# Fitting an antibody Fv to a sporulation related domain

How does a binder hold a surface where acidic side chains lie among hydrophobic patches and exposed backbone? Covering hydrophobic groups is favorable, but every polar group stripped of water needs a new partner. Our target, a sporulation related domain-containing protein from Micromonosporaceae, poses this problem.

Target sequence: MPAAEGSWHPRTVNDESGTPPPGYREPALAWAVEYTDERDPGSRFQAGAFTTEAQAQKLLDQLVASGRHEDLWINMIPVHETVEDWEWDR

Starting Fv: VH: EVQLQESGPGLVKPGGSLSLSCAASGFTFRYFGMSWVRQTPERGLEWVAYISPDSTTQYAPSTVKGRFTVSRDNAKNTLYLQMNSLTSEDTAVYYCAAHHYSRGQPLEYWGQGTLVTVSS VL: DIQMTQSPASLSASVGDRVTITCRASENIGKQVAWYQQKPGKSPKLLVYNAKRLHEGVPSRFSGSGSGTDFSLTISSLQPEDFATYYCQHLSIYSLTFGSGTKLEIK

Co-folded model of the target and the binder:
């Protein structure tokens, strides 16, 4: 999977058309708690994913407090039903 | 090009109300958490309110809770701040800002700021 | 409520100096810290996120460090364009608190 294809965040150009195709569904949003392994600084692992940002933050805070992971963050992930909907949002 | 543009400057008397808006373009607004941040020379930057992409809100607890309401209209790419019961302590430049969603939520995009003056 | 205690409040330095600005969180926040630069009359700019990661386009003379409660931003060789005010921020949706700022002035 090419790293340049928005696998890590959505950015769009300004699009004057603005109207989605028939049948388009807005993605559900998921919030993942991610971390890196200190033995592999380029690594990216997931501790869990949630339907709300508040729950992701709760897990992140618990992991910080427990000392199990140090380099933690939250990543919001749009979850599309179809590739066509994903292509429209790109 | 990403742009965030706050509504024009506001002047209001103590006890009054004011609504701010922020127009966003150049990015997919509905995917970004948004904040209002205000600033005075004496206090520096002060976070005011956050609203998630799904409109869950958080407020700075001691200074603005109960008086301010953040909201968004994802169809219009617009962020709002309703400010009530204003005092002179609320005089500041107000920034609209967008959080990076995949880098632990730092404020990546900032507007130019708009001055709110609360004065008799 | 998480407090972010930033020091010093102001600092005078010369071009070429190594400068370190510190930020202390009132409790363990892991690496949930960002650093911002603000020049007079301008909006803040993101420099560092997650305590140590450099934002795109930020010169490599900037570095961030720390974990837990103690964080720092270092400029290894100060340039004329680095005279500005610097802010740390806690990166939690429950607490997006800024430090009070450090004004870096030319000596």

All structures and binding effects here come from computation, and none is an experimental finding. Numbering is sequential along each chain. Binder residues carry VH or VL, and unprefixed residues belong to the target. Each mutant is made from the working design, the best so far.

## The Glu53 helix and the CDR-H1 edge

The binder is altered by VH Y50F and VL S92G. Its predicted grip is thereby greatly loosened. VH Tyr50, in CDR-H2, hydrogen-bonds to Glu53, whereas phenylalanine lacks the hydroxyl and loses contact. VL Ser92, in CDR-L3, only grazes Gln57, and glycine leaves it. The pose shifts, and VH Tyr101 loses its backbone bond to Met76. The missing hydroxyl is a plausible cause, but it is not tested alone.

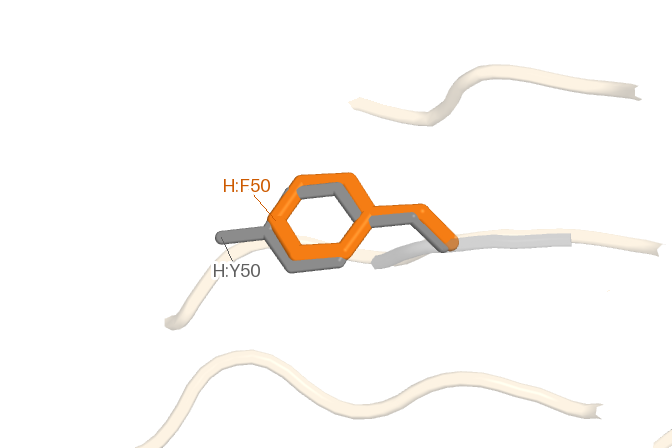
VH Y50F, with the old binder overlaid on the new pose and no target residue near enough to draw; close-ups show old side chains gray, new ones orange and target residues blue. Throughout, dashed lines are the polar contacts of just the one model drawn; the description keeps to bonds found in a majority of the models.

The VH T28R mutant is built next. It is predicted to be the stronger binder. In CDR-H1, threonine merely brushes Thr12, while arginine forms a salt bridge with Asp15 and hydrogen-bonds to the Trp88 backbone. A long, positive side chain apparently suits this acidic region. This becomes the working design.

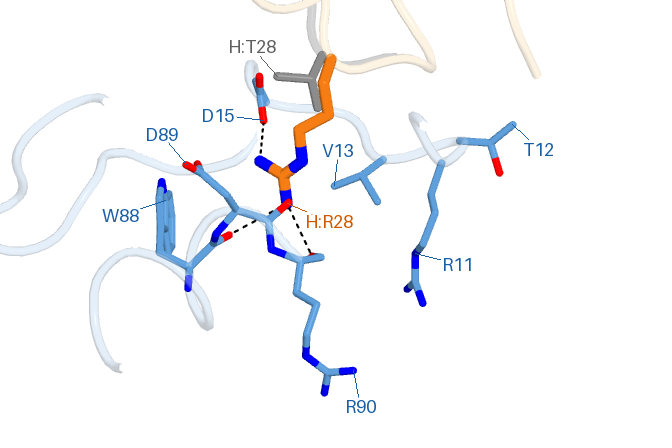
VH T28R near Asp15, Trp88 and Asp89.

Predicted affinity after VH G26S, F27S, R30T and G104F stands far below that of the working design. VH positions 26 and 27 stay peripheral, while VH Thr30 replaces a salt bridge to Glu26 with a hydrogen bond. In CDR-H3, VH Phe104 lies against Trp31, Glu53 and Ile74, where glycine made little contact. The pose shifts, perhaps to accommodate the ring.

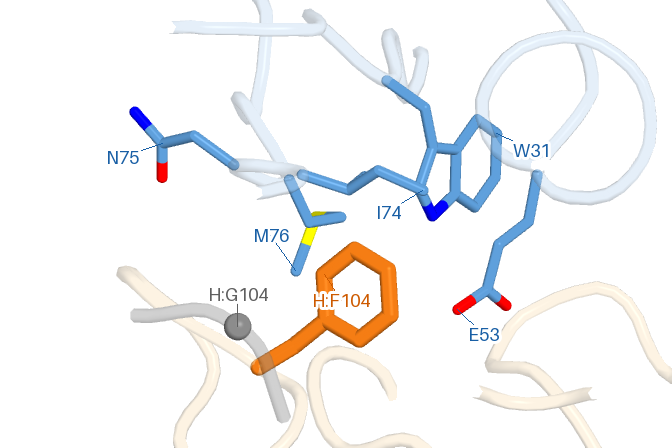
VH G104F among Trp31, Glu53 and Ile74, with the old binder overlaid on the new pose.

## The VL loops and their VH neighbors

The binder is altered by VL G30H, in CDR-L1. Its modelled grip is thereby loosened. Glycine skims Val64 and Glu70, whereas histidine rests against Val64 and Leu72 and bonds to the Leu72 backbone. Neighboring VL Lys31 gains polar contacts, but VL Ser67 loses its bond to Glu70 and VH Tyr50 its packing against Glu53. These disturbances may outweigh the gains.

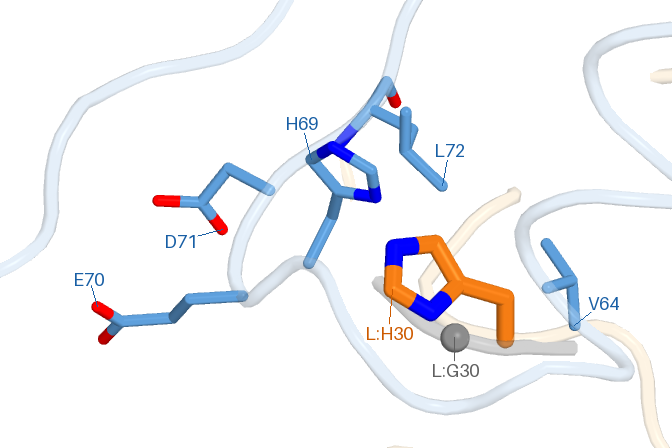
VL G30H beside Val64, Glu70 and Leu72.

Another mutant combines VH Y31R and G104W with VL I29W and N50L. It is predicted to be a much weaker binder, and the model cannot place it reliably. VH Tyr31 had covered a hydrophobic patch including Trp8, Leu29 and Met76 while bonding to Asp89; the other replaced residues had only light contacts. Putting charge on that patch and adding bulky tryptophans could both be costly.

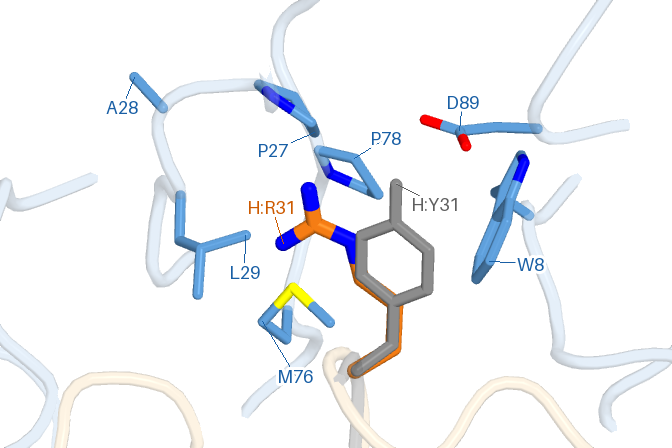
VH Y31R overlaid on the earlier pose, near Trp8, Leu29, Met76 and Asp89.

Computed affinity after VH G26S, R28L, D54F and R103A falls far below that of the working design. No dependable pose emerges. VH Gly26 and Asp54 had been marginal, but leucine cannot keep the VH Arg28 salt bridge, and alanine removes the VH Arg103 side chain that met Met1. Losing both positive charges may hurt against an acidic target.

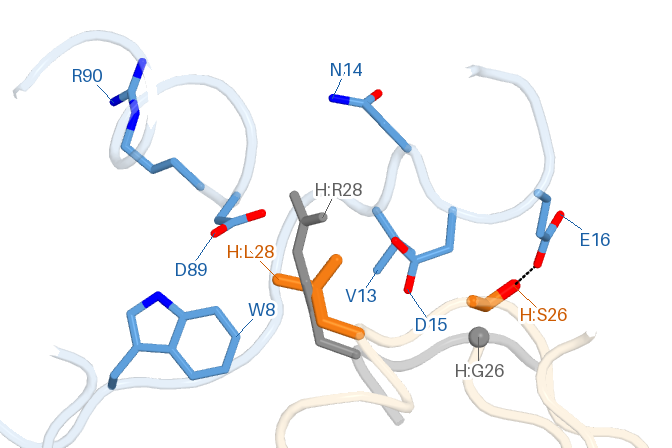
VH R28L and G26S near Val13, Asp15 and Asp89.

The binder is altered by VL R53H, in CDR-L2. Its predicted grip stays about as it was. Arginine forms a salt bridge with Asp71, which the shorter histidine scarcely reaches. That bridge seems to contribute little, perhaps because water competes for both charges. The working design is unchanged.

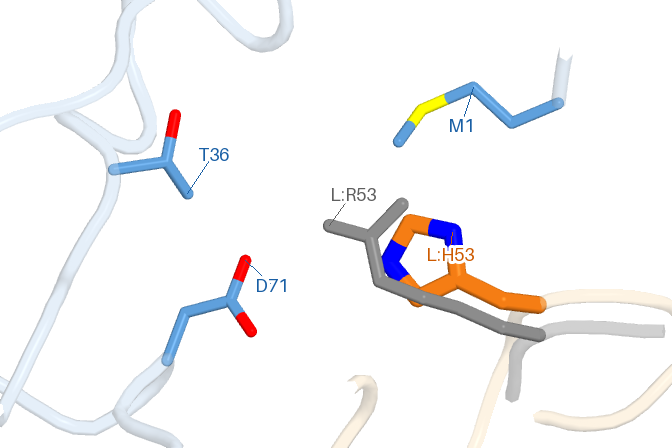
VL R53H near Met1, Thr36 and Asp71.

## CDR-H3 and the Ile74–Met76 strand

The next mutant carries VH R28T and S102H with VL Q32W and S92R. It is expected to bind far more weakly, and its pose is uncertain. Reverting VH Arg28 gives up an established gain. Larger side chains also replace VH Ser102 against Asn75, VL Gln32 against Leu60 and VL Ser92 near Gln57, so crowding may add to the loss.

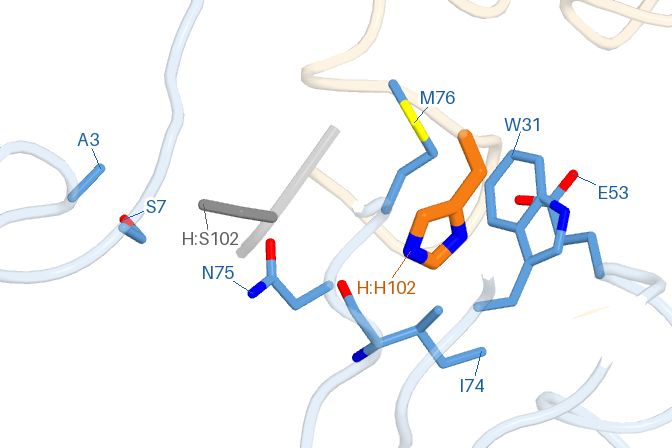
VH S102H overlaid on the earlier pose, near Ile74, Asn75 and Met76.

Predicted affinity after VH S102N, G104T and P106L with VL Y94S stands above that of the working design. VH Asn102 hydrogen-bonds to Arg44 and Asn75, where serine simply lay against Asn75. VH Thr104 bonds to Glu53, which VH Gln105 releases, and both packs against Ile74 and pairs with its backbone. VH position 106 remains out of contact, and VL Ser94 gives up the tyrosine's packing against Ala54 and Gln57.

VL Gln32 and Asn50 also gain bonds to the Leu72 backbone. Compact polar residues probably fit this strand edge well, though no substitution can be credited alone. All four are carried forward.

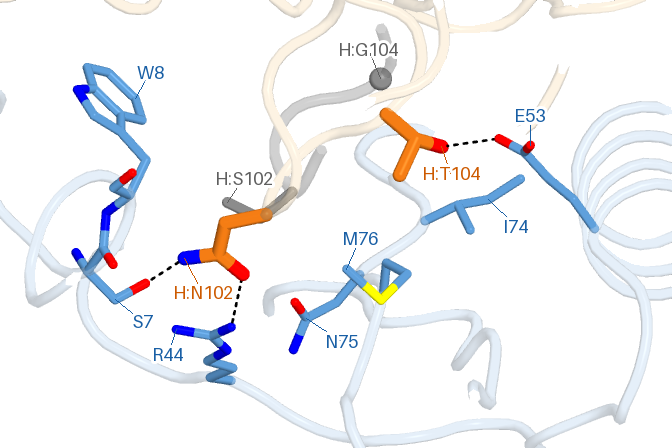
VH S102N and G104T near Arg44, Glu53, Ile74 and Asn75.

## CDR-H1 and the target's N-terminal loop

The binder is altered by VH G26S alone. Its computed grip is essentially unchanged. Glycine grazes Val13, and serine grazes Thr12 and Glu16. This position seems to tolerate serine, suggesting that the earlier losses involving it arose from other substitutions. Glycine stays.

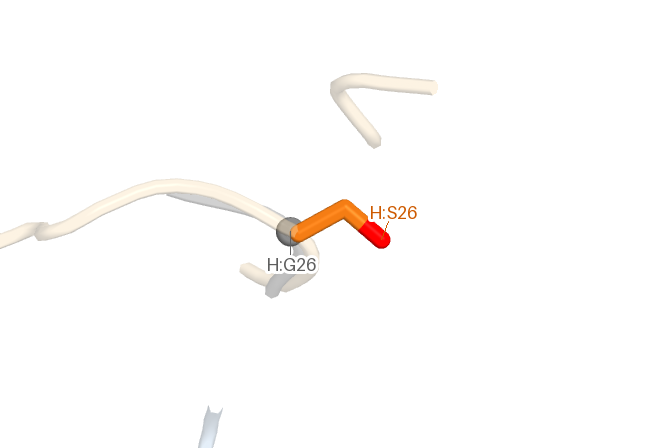
VH G26S, with no target residue near enough to draw.

The VH F27P and T56S mutant is built from the working design. It is the stronger binder in the prediction. Neither new residue makes much contact: VH Pro27 skims Pro10, Arg11 and Thr12, where phenylalanine brushed Thr12, and VH Ser56 in CDR-H2 just reaches Thr52. However, VH Gly26 and Arg28 now pair backbones with Val13 and Arg11, respectively. Proline may favor this loop shape, although its effect is not isolated. Both substitutions enter the working design.

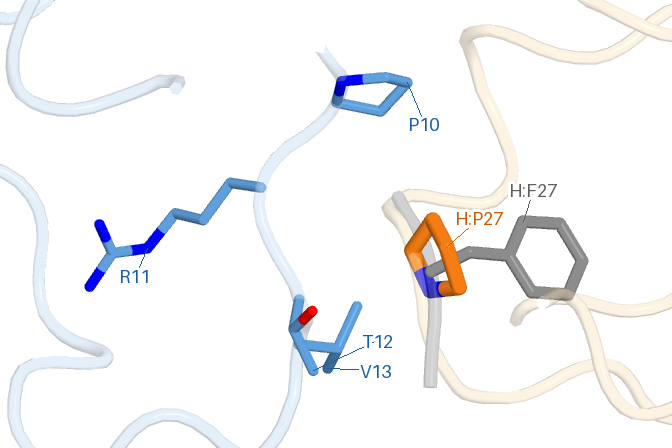
VH F27P beside Pro10, Arg11, Thr12 and Val13.

## The patch around Leu29 and Met76

Modelled affinity after VH Y31H, F32L and Y59R with VL Y49S stands below that of the working design. VH His31 retains only Met76 from the tyrosine's broad footprint, and VH Leu32 loses the phenylalanine's contact with Pro10. The other two positions are marginal before and after. Poorer hydrophobic coverage is a likely explanation.

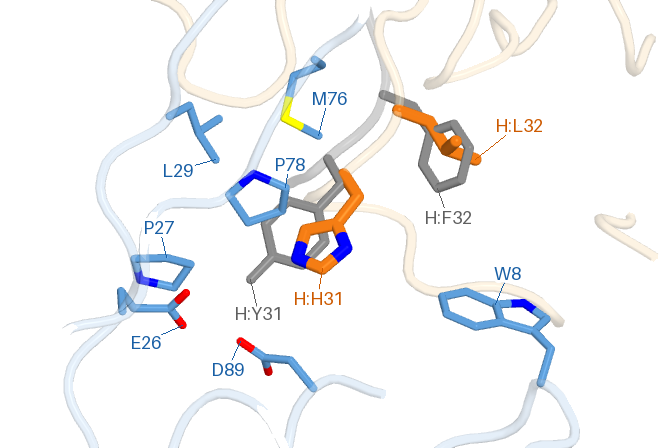
VH Y31H and F32L near Trp8, Leu29, Met76 and Asp89.

The binder is altered by VH P27N and Y31W. Its predicted grip remains about the same. VH Trp31 covers the tyrosine's patch and adds Pro78, but makes no hydrogen bond to Asp89, which VH Arg30 now engages. VH Asn27 stays peripheral. The backbone pairing with Arg11 and Val13 disappears, so neither it nor the proline looks indispensable. Neither substitution is kept.

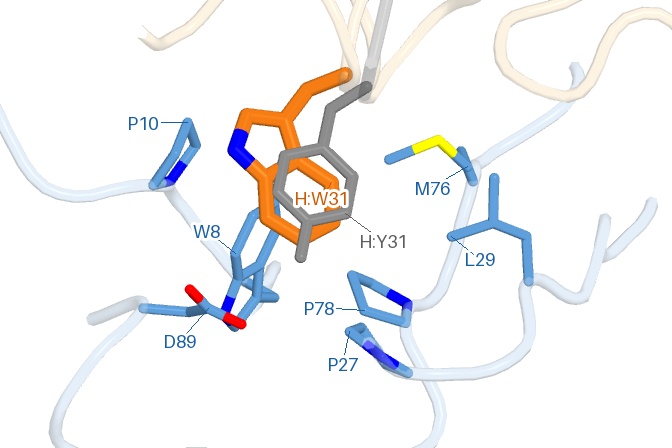
VH Y31W among Trp8, Pro27, Leu29, Met76 and Pro78.

A further mutant combines VH Y31L, S52H and R103F with VL R53T. It is predicted to be by far the weaker binder, and its pose shifts. VH Leu31 keeps Trp8, Leu29 and Met76 but loses Pro10, Pro27 and Asp89. VH His52 gains a hydrogen bond to Glu53, and VH Phe103 keeps Trp73 while pairing with the Ile74 backbone. VL Thr53 loses the seemingly dispensable Asp71 bridge. Reduced coverage and lost positive charge may together outweigh the new bonds.

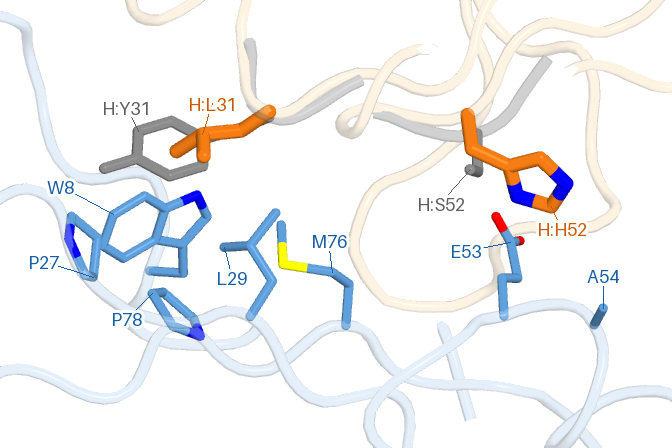
VH Y31L and S52H near Trp8, Leu29, Glu53 and Met76.

Computed affinity after VH Y31W alone stands roughly level with that of the working design. Here tryptophan contacts only Met76, Pro78 and Asp89, and the backbone pairing with Arg11 and Val13 again goes. Compensation may come from VH Arg30 gaining Tyr24 and Asp89 and VH Pro53 gaining Leu29. Footprint alone therefore cannot explain the outcomes at this position. Tyrosine stays.

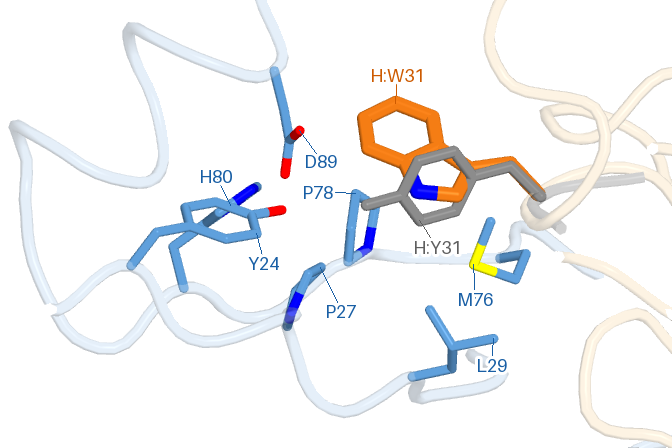
VH Y31W near Met76, Pro78 and Asp89.

The binder is altered by VH R30G, Y31I, S52Y and N102Y. Its predicted grip is thereby sharply loosened. VH Gly30 gives up the Glu26 salt bridge, and VH Ile31 holds only Pro10 and Met76. The new tyrosines lie against Glu53 and Asn75, where the smaller residues now made only light contact. Removing a charge and a ring from adjacent CDR-H1 positions probably costs more than this packing returns.

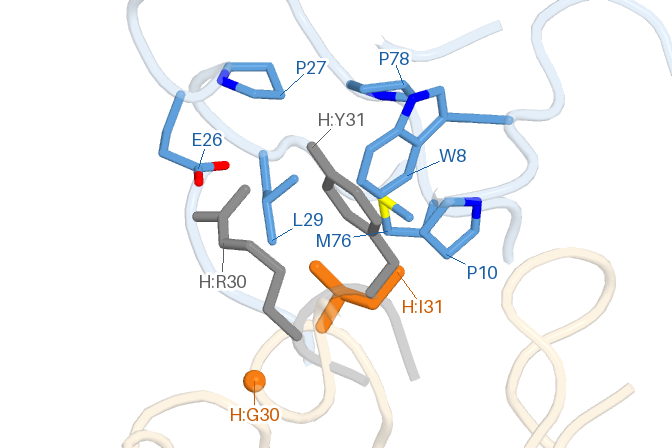
VH Y31I and R30G near Pro10, Glu26 and Met76.

## What the site asks of a binder

The best design carries VH F27P, T28R, T56S, S102N, G104T and P106L with VL Y94S. It has a confidently modelled interface and is predicted to bind far better than the starting Fv.

Final Fv: VH: EVQLQESGPGLVKPGGSLSLSCAASGPRFRYFGMSWVRQTPERGLEWVAYISPDSSTQYAPSTVKGRFTVSRDNAKNTLYLQMNSLTSEDTAVYYCAAHHYNRTQLLEYWGQGTLVTVSS VL: DIQMTQSPASLSASVGDRVTITCRASENIGKQVAWYQQKPGKSPKLLVYNAKRLHEGVPSRFSGSGSGTDFSLTISSLQPEDFATYYCQHLSISSLTFGSGTKLEIK

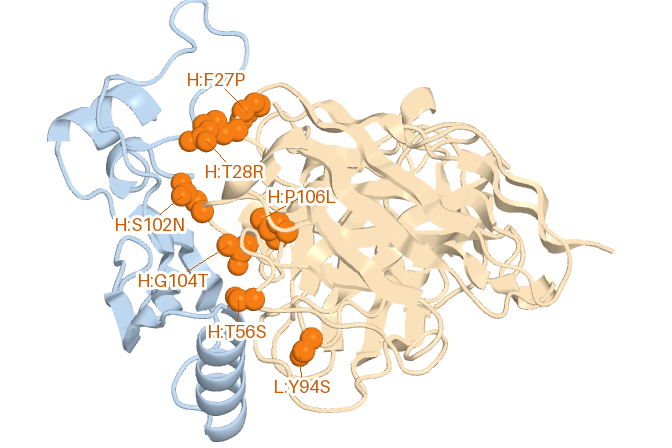
The final complex, with the target pale blue, the binder pale orange and side chains that differ from the start as orange spheres.

The predictions favor arginine at VH 28, the one gain traced to a single substitution; in the final pose it reaches Glu26 and Asp89. With less certainty, they favor keeping VH Arg30 beside Glu26 and a large aromatic, tyrosine or tryptophan, at VH 31. At Glu53 they favor hydroxyls, supplied by VH Tyr50 and Thr104.

Along the target strand, the favored design pairs VH Tyr101 and Thr104 with the Met76 and Ile74 backbone, keeps VH 102 compact and polar, and bonds VL Gln32 and Asn50 to the Leu72 backbone. VH 26 tolerates serine and VL 53 histidine.

The predictions argue against histidine at VL 30. From combined substitutions only, they also caution against large rings at VH 102 or 104, smaller or charged residues at VH 31, and removing the arginines at VH 30 or 103.